# Mutating a minibinder against a histidine-containing phosphotransfer protein

The target was a histidine-containing phosphotransfer protein from Maleae.

Target sequence: MKPPVQIVILYRHAKPLRHSTSLYCFLSLSLSLWRKKMYGARLEQQLYDFTRSLQDQGILDDRFDQLKELDKETPGLAVEVIAMFIRDADYGIEGLERKLFRSKPVLNYPKVTDLTHKLKGISASVGGCRVAAACSELRESSLAYNKEKCFSDFDVVKREYIYLREKLHQILEMERTIIAPYDTKKRRK

Starting binder: MSKKDVKKAFREAYKEIKKGKKQGESLSEVEKELKKIFRKYLGKSDSKIVKKLIKFFLGLYAIL

Predicted structure:
Amino acid sequence: MKPPVQIVILYRHAKPLRHSTSLYCFLSLSLSLWRKKMYGARLEQQLYDFTRSLQDQGILDDRFDQLKELDKETPGLAVEVIAMFIRDADYGIEGLERKLFRSKPVLNYPKVTDLTHKLKGISASVGGCRVAAACSELRESSLAYNKEKCFSDFDVVKREYIYLREKLHQILEMERTIIAPYDTKKRRK
Amino acid sequence: MSKKDVKKAFREAYKEIKKGKKQGESLSEVEKELKKIFRKYLGKSDSKIVKKLIKFFLGLYAIL
Repeated sequence: MKPPVQIVILYRHAKPLRHSTSLYCFLSLSLSLWRKKMYGARLEQQLYDFTRSLQDQGILDDRFDQLKELDKETPGLAVEVIAMFIRDADYGIEGLERKLFRSKPVLNYPKVTDLTHKLKGISASVGGCRVAAACSELRESSLAYNKEKCFSDFDVVKREYIYLREKLHQILEMERTIIAPYDTKKRRK
Repeated sequence: MSKKDVKKAFREAYKEIKKGKKQGESLSEVEKELKKIFRKYLGKSDSKIVKKLIKFFLGLYAIL
């Protein structure tokens, strides 16, 4: 979306005309507001394209879209849910790592199953279908008391989560940039 | 509606659907408990946002 050519032309012609101060200020404000609108629209398009790419790659499923639909009723809700997911999933991964690698020779399978089920649920809520599927495999290994498979299944959970977390951090960064694009003092230079 | 209350409501809803899945609760039973949770934490139960939240968590329950 481009600025109206008439506003740009009028602004450039009005700039040297001091007797038209009110017109010059109006045109200057109009261009500034238009530039902010275009910058925001570009950032929103970048966010849309990025999340669409993640969905096309199968990293996010349509539950991410359902989460974003909640923003229409409560602006900022999806950002809060994504941030909550990352915090809770970080704790879940840390807990699983402790139970799998710092426990005695016999694993606490009930605890592994419980932590895995929680991680599956919160991953599914943000559309993290690959993490949720990996959690299902780990849960099955835990219910079967299969120690070696638990280790390999957890490795998959961790890799899928780390990748998803990186992408969700990028989404959060884009969302925060749309709200407060940059340090405006720095941009003016 | 505060972001703190929304976070609490989301957490309790997660706990509820996980519990319901372990206990084999019907969709009707889970929906009833979700309504209680969202009314408790969101206060005014504006039916539009609560309906969307219920739909969201029932859909999640079906895939867990």

Every structure and outcome here was predicted by computer, and none was measured at the bench.

## 1. K3T/R11Q

We begin with K3T/R11Q, which was predicted to be harmful relative to the starting binder. The new Thr3 reached the target's Glu80. Gln11 stayed against target Met84 but lacked the charge for Arg11's salt bridge to Asp88, and the bridge from binder Lys22 to target Asp114 also went. Those losses may have outweighed the gain, and the starting binder remained the running best.

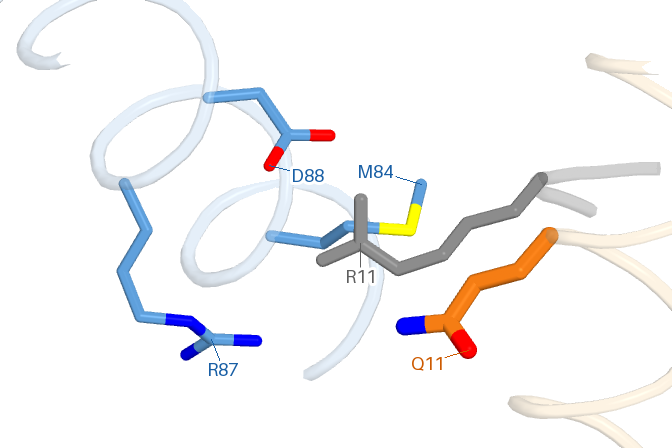
R11Q is shown with the old side chain in gray, the new one in orange, and target Met84, Arg87 and Asp88 in blue. Dashes in these pictures mark polar contacts in a single prediction; some don't hold up in repeat predictions, and the text doesn't count them.

## 2. Y14A/I63G

For Y14A/I63G, the predicted effect was strongly negative. The binder's Tyr14 had covered target Gly121, Ile122 and Ser125, hydrogen bonding to the serine, while its Ile63 had only grazed the surface. The variant could not be placed reliably. Losing the ring may have mattered, as may putting a flexible glycine into a helix.

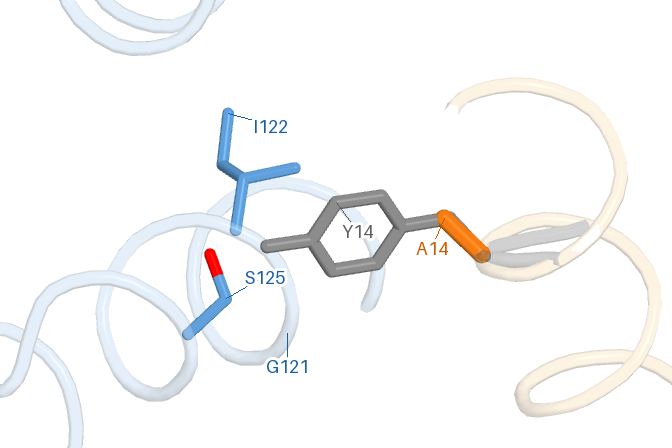
Y14A is overlaid on the earlier pose, beside target Gly121, Ile122 and Ser125.

## 3. L53Q

The single mutation L53Q was predicted to be very harmful. Leu53, on the binder's third helix, had rested against target Leu70. Glutamine hydrogen bonded to target Thr74 instead, and the binder shifted, its Val6 and Phe10 leaving target Leu77 and Val81. New polar contacts apparently could not replace that hydrophobic fit.

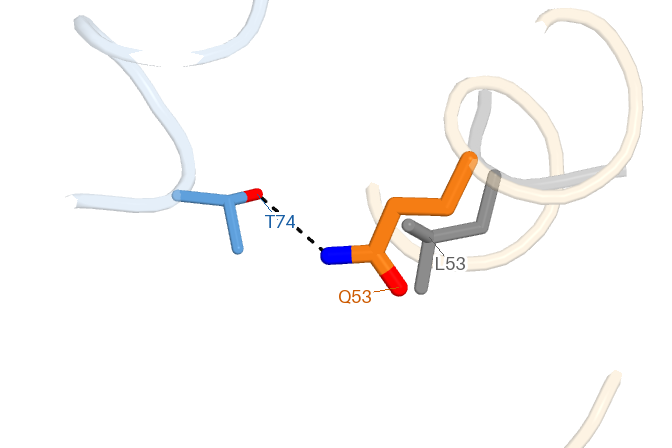
L53Q appears near target Thr74, with the old binder superimposed on the new pose.

## 4. V6T/Y14V

V6T/Y14V had a large negative predicted effect. On the binder's first helix, Val6 had touched target Leu77, and Tyr14 had lain over target Gly121, Ile122 and Ser125. One mutation added a polar hydroxyl and the other removed a ring, but no trustworthy pose emerged, and this design could not separate their effects.

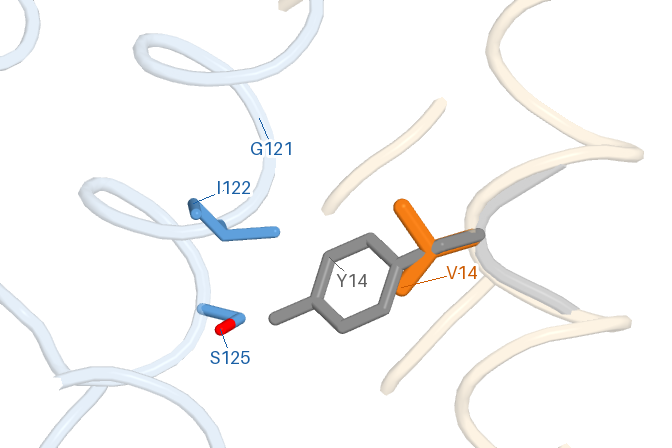
Y14V is placed on the earlier pose, facing target Gly121, Ile122 and Ser125.

## 5. K7R/L60F

Next came K7R/L60F, predicted to be harmful. Arg7 kept the charge of the binder's Lys7 but lost its salt bridge to target Glu80. Phe60 met target Gly121, Ile122 and Ser125, where leucine had met Arg63, Ala124 and Ser125. The binder moved, perhaps to accommodate the bulkier side chains, and its Arg11 traded target Asp88 for Glu80.

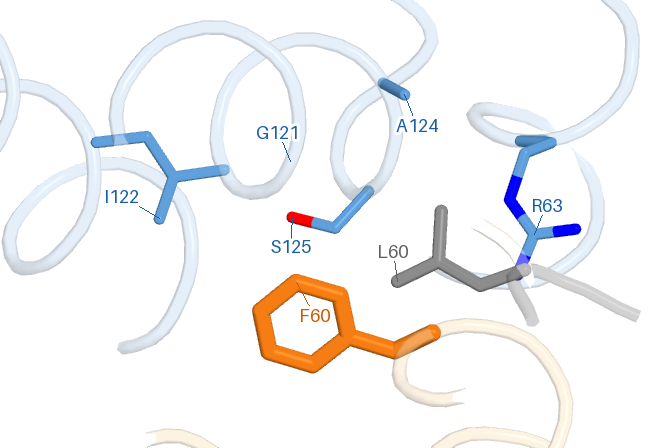
L60F is seen among target Arg63, Gly121, Ile122, Ala124 and Ser125.

## 6. K21S

With K21S, the predicted effect was strongly positive. Lys21, on the binder's first helix, had had no lasting partner, whereas serine hydrogen bonded to target His117. A short side chain plausibly held its hydroxyl near the histidine ring with little flexibility to give up. This design became the running best, carrying Ser21 forward.

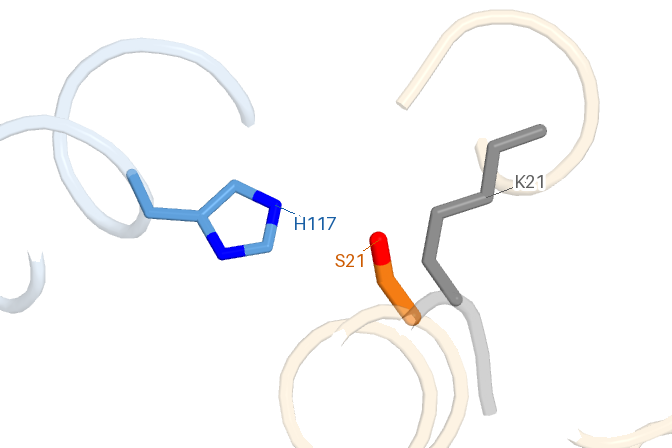
K21S is shown next to target His117.

## 7. K18I

On that background, K18I was predicted to be harmless, with no real gain. The binder's Lys18 had formed a salt bridge with target Asp114 and leaned on His117 and Lys118. Isoleucine touched target Gly121 and Ile122 instead, so nonpolar contact may have offset the lost charge pair. The running best was unchanged.

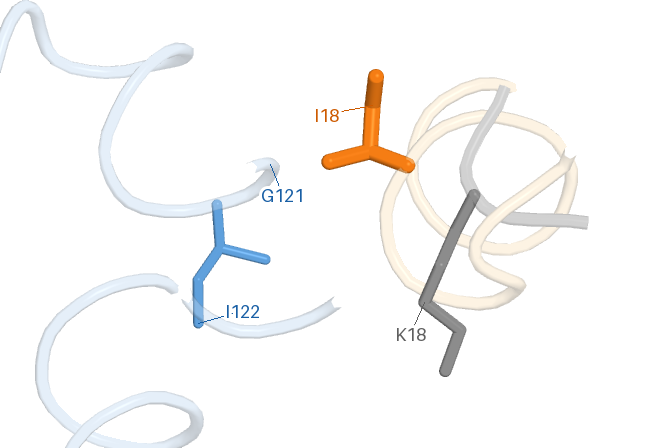
K18I is drawn with target Gly121 and Ile122, the old binder fitted onto the new pose.

## 8. I49V/L53G

The pair I49V/L53G was predicted to be very harmful. Binder Val49 still touched target Glu73, but Gly53 hardly reached target Leu70. The binder also lost Lys48's salt bridge to target Glu73 and Leu64's contact with target Lys120. Given the result for L53Q, removing Leu53 was the likelier cause, although valine may have contributed.

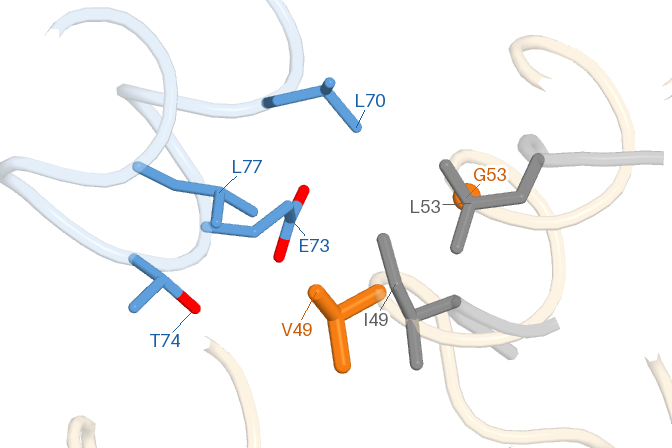
I49V and L53G are shown opposite target Leu70, Glu73, Thr74 and Leu77.

## 9. K52V/F56V

The predicted effect of K52V/F56V was sharply negative. The binder's Lys52 had paired with target Glu73, and its Phe56 had spread across target Gln66, Leu67, Leu70 and Ser125. Valine offers neither that charge nor that reach, and it suits helices poorly. With no dependable pose, these remained only possible explanations.

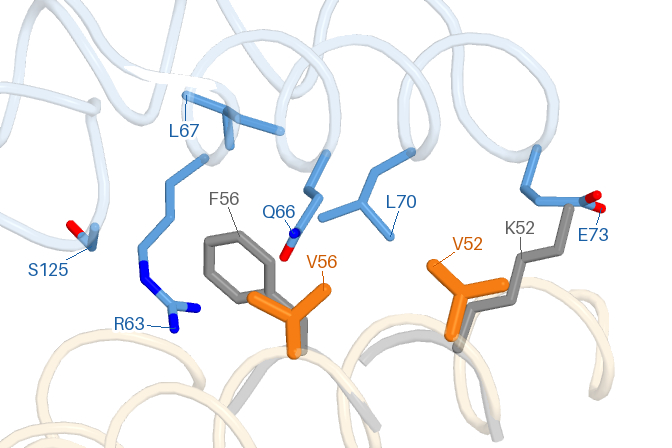
K52V and F56V are overlaid on the earlier pose, near target Gln66, Leu67, Leu70, Glu73 and Ser125.

## 10. F56L

F56L alone had an essentially neutral predicted effect and was not kept. Of the ring's partners, leucine retained only target Gln66, but the binder's Ile49 and Lys52 gained contact with target Leu70, perhaps compensating for this and other losses. An aromatic ring therefore seemed dispensable here, at least with a sizeable hydrophobic replacement.

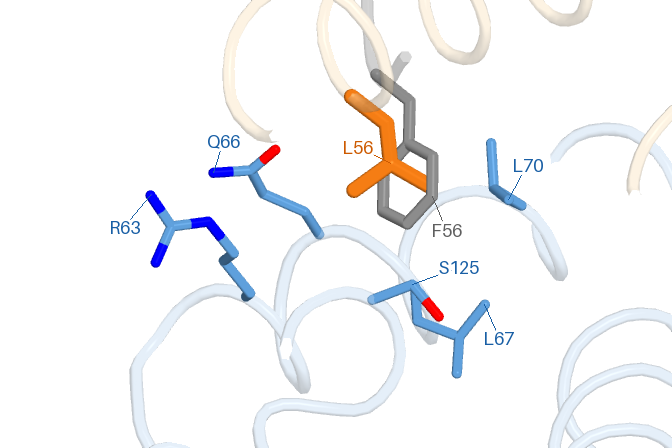
F56L is viewed against target Arg63, Gln66, Leu67, Leu70 and Ser125.

## 11. R11N/F56T

R11N/F56T was predicted to be severely harmful. Asparagine removed the charge that had paired with target Asp88, while threonine put a small polar group where the binder's ring had covered target Leu67 and Leu70. No reliable pose was found. Both designs with a short, branched residue at binder position 56 had now fared badly, though each carried a second mutation.

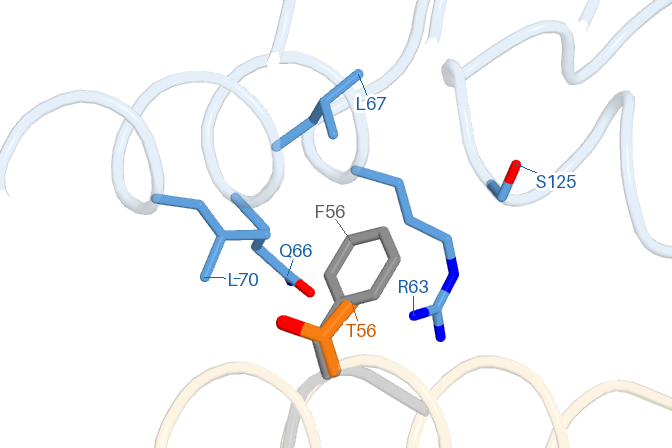
F56T is superimposed on the earlier pose, with target Arg63, Gln66, Leu67, Leu70 and Ser125.

## 12. K7L/K18T

Then came K7L/K18T, predicted to be helpful. In the running best, Lys7 had only brushed target Glu80 and Met84, but leucine settled against both and against Val81. Thr18 stayed on target His117 and Lys118 without the salt bridge to Asp114. Better hydrophobic packing by Leu7 was a plausible reason, but neither mutation was tested alone. Both entered the running best.

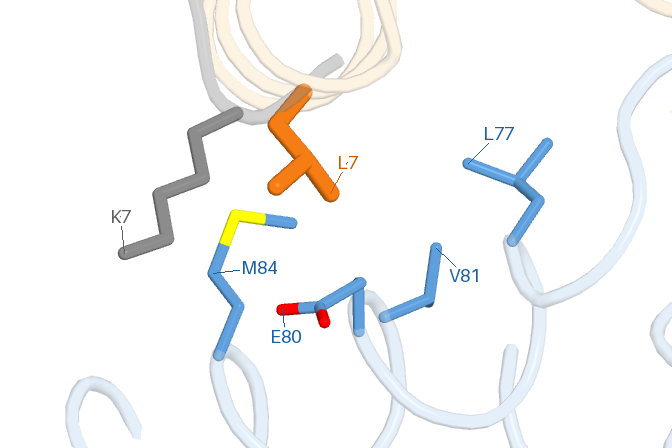
K7L is shown facing target Leu77, Glu80, Val81 and Met84.

## 13. G20A

G20A was predicted to be neither helpful nor harmful. Neither residue at binder position 20 had a steady partner on the target. Contacts elsewhere came and went, with binder Ser21 regaining a lapsed hydrogen bond to target His117. Alanine generally favors helices, but no benefit showed, and glycine stayed.

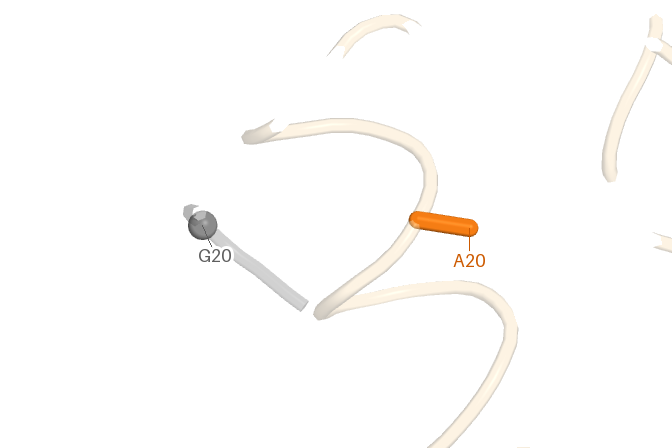
G20A appears with the old binder aligned to the new pose and no target residue near enough to draw.

## 14. K3V/R11S

For K3V/R11S, the predicted effect was about neutral. Val3 kept lysine's contact with target Thr74 and added Leu77 and Glu80, while Ser11 gave up target Met84 and Asp88. Serine also removed a positive charge from beside target Arg87. Gains and losses may have cancelled, and neither mutation was retained.

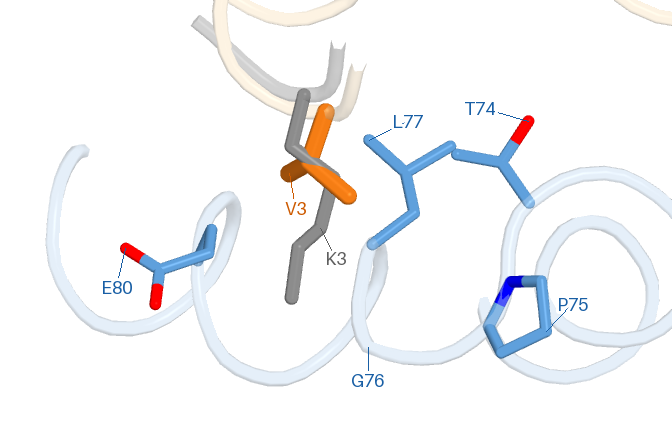
K3V is drawn beside target Thr74, Pro75, Gly76, Leu77 and Glu80.

## 15. Y14V

By itself, Y14V was predicted to be helpful, and it joined the running best. Valine kept contact with target Ile122 but lost the hydrogen bond to Ser125, so the local contacts did not explain the gain. Perhaps the smaller residue let the helix settle differently: binder Lys3 gained a salt bridge to target Glu80, and binder Arg11 no longer sat close to target Arg87.

Recall that this same mutation was part of design 4. Either V6T did the damage there, or valine needed the mutations adopted since.

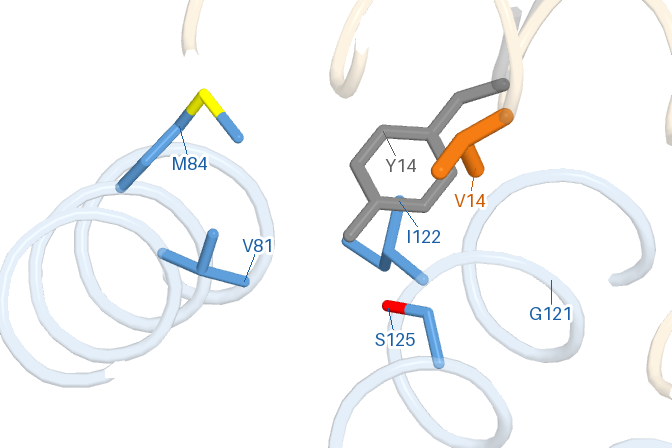
Y14V is seen among target Val81, Met84, Gly121, Ile122 and Ser125.

## 16. I49M

I49M had a negligible predicted effect. The longer, flexible methionine kept isoleucine's contact with target Glu73 and also reached Leu70. The binder's Leu53 and Phe56 already covered that leucine, which may be why the extra contact added little. Isoleucine remained.

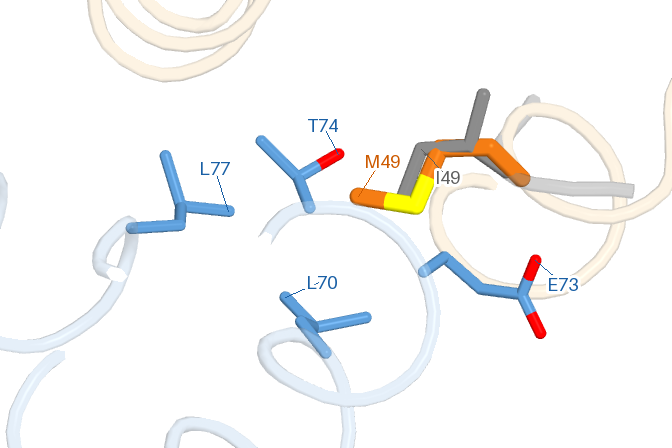
I49M is shown across from target Leu70, Glu73, Thr74 and Leu77.

## 17. K3V/G20A

The combination K3V/G20A was predicted to be harmless, but no improvement. Val3 touched target Thr74 and Glu80 without lysine's salt bridge, and Ala20 again found no steady partner. That bridge seemed replaceable, which cautions against crediting it alone for the gain from Y14V. The running best stood.

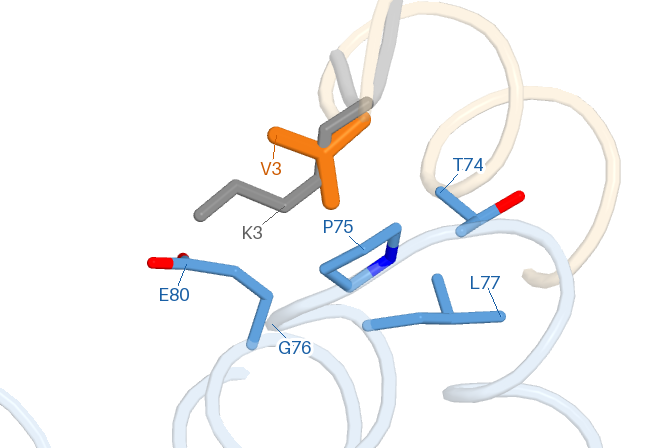
K3V appears alongside target Thr74, Pro75, Gly76, Leu77 and Glu80.

## 18. K3Q

With K3Q, the predicted effect was close to nil. Glutamine stayed on target Thr74 and exchanged the Glu80 salt bridge for a hydrogen bond to the backbone of target Pro75. This target loop apparently accepted several kinds of partner, and the binder kept Lys3.

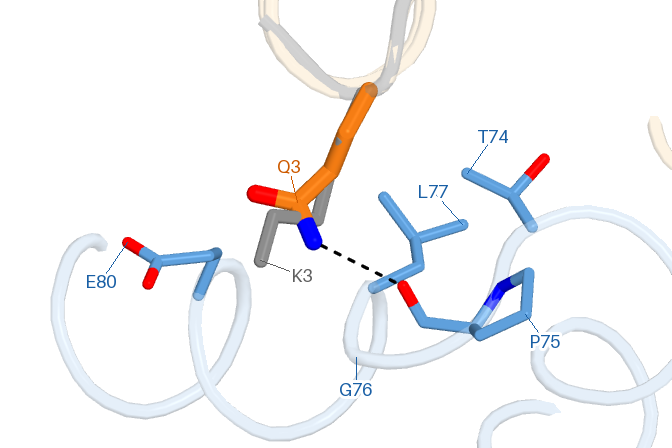
K3Q is viewed with target Thr74, Pro75, Gly76, Leu77 and Glu80.

## What this target wants from a binder

The overall best was design 15, which carried K7L/Y14V/K18T/K21S. Together, these mutations had a large positive predicted effect relative to the start, and the interface was modelled with confidence.

Final binder: MSKKDVLKAFREAVKEITKGSKQGESLSEVEKELKKIFRKYLGKSDSKIVKKLIKFFLGLYAIL

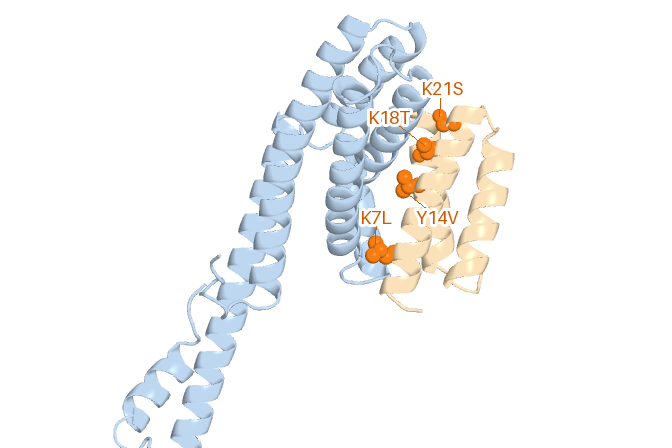
The final complex is shown with the target in pale blue, the binder in pale orange and the mutated side chains as orange spheres.

So what should we take away? The predictions favored two binder helices presenting a hydrophobic face. On the first, Val6, Leu7 and Phe10 covered the target surface around Leu77, Val81 and Met84, and a compact Val14, preferred to tyrosine in the later background, met target Ile122. On the third, Leu53 and Phe56 shared target Leu70, while Leu60 lay against target Ala124 and Ser125. Leucine also served at binder position 56.

Around that face, the predictions favored a small hydrogen bonding serine at binder position 21, opposite target His117. The best design also kept positive side chains facing the target's acids: Arg11 with Asp88, Lys22 with Asp114, and Lys48 and Lys52 with Glu73. Their separate contributions were not established, and binder positions 3 and 18 managed without a charge.

The clearest thing to avoid was replacing binder Leu53 with a polar residue such as glutamine. The predictions also disfavored glycine there, valine or threonine at 56, threonine at 6 and phenylalanine at 60, but those warnings were less certain because each came from a pair of mutations.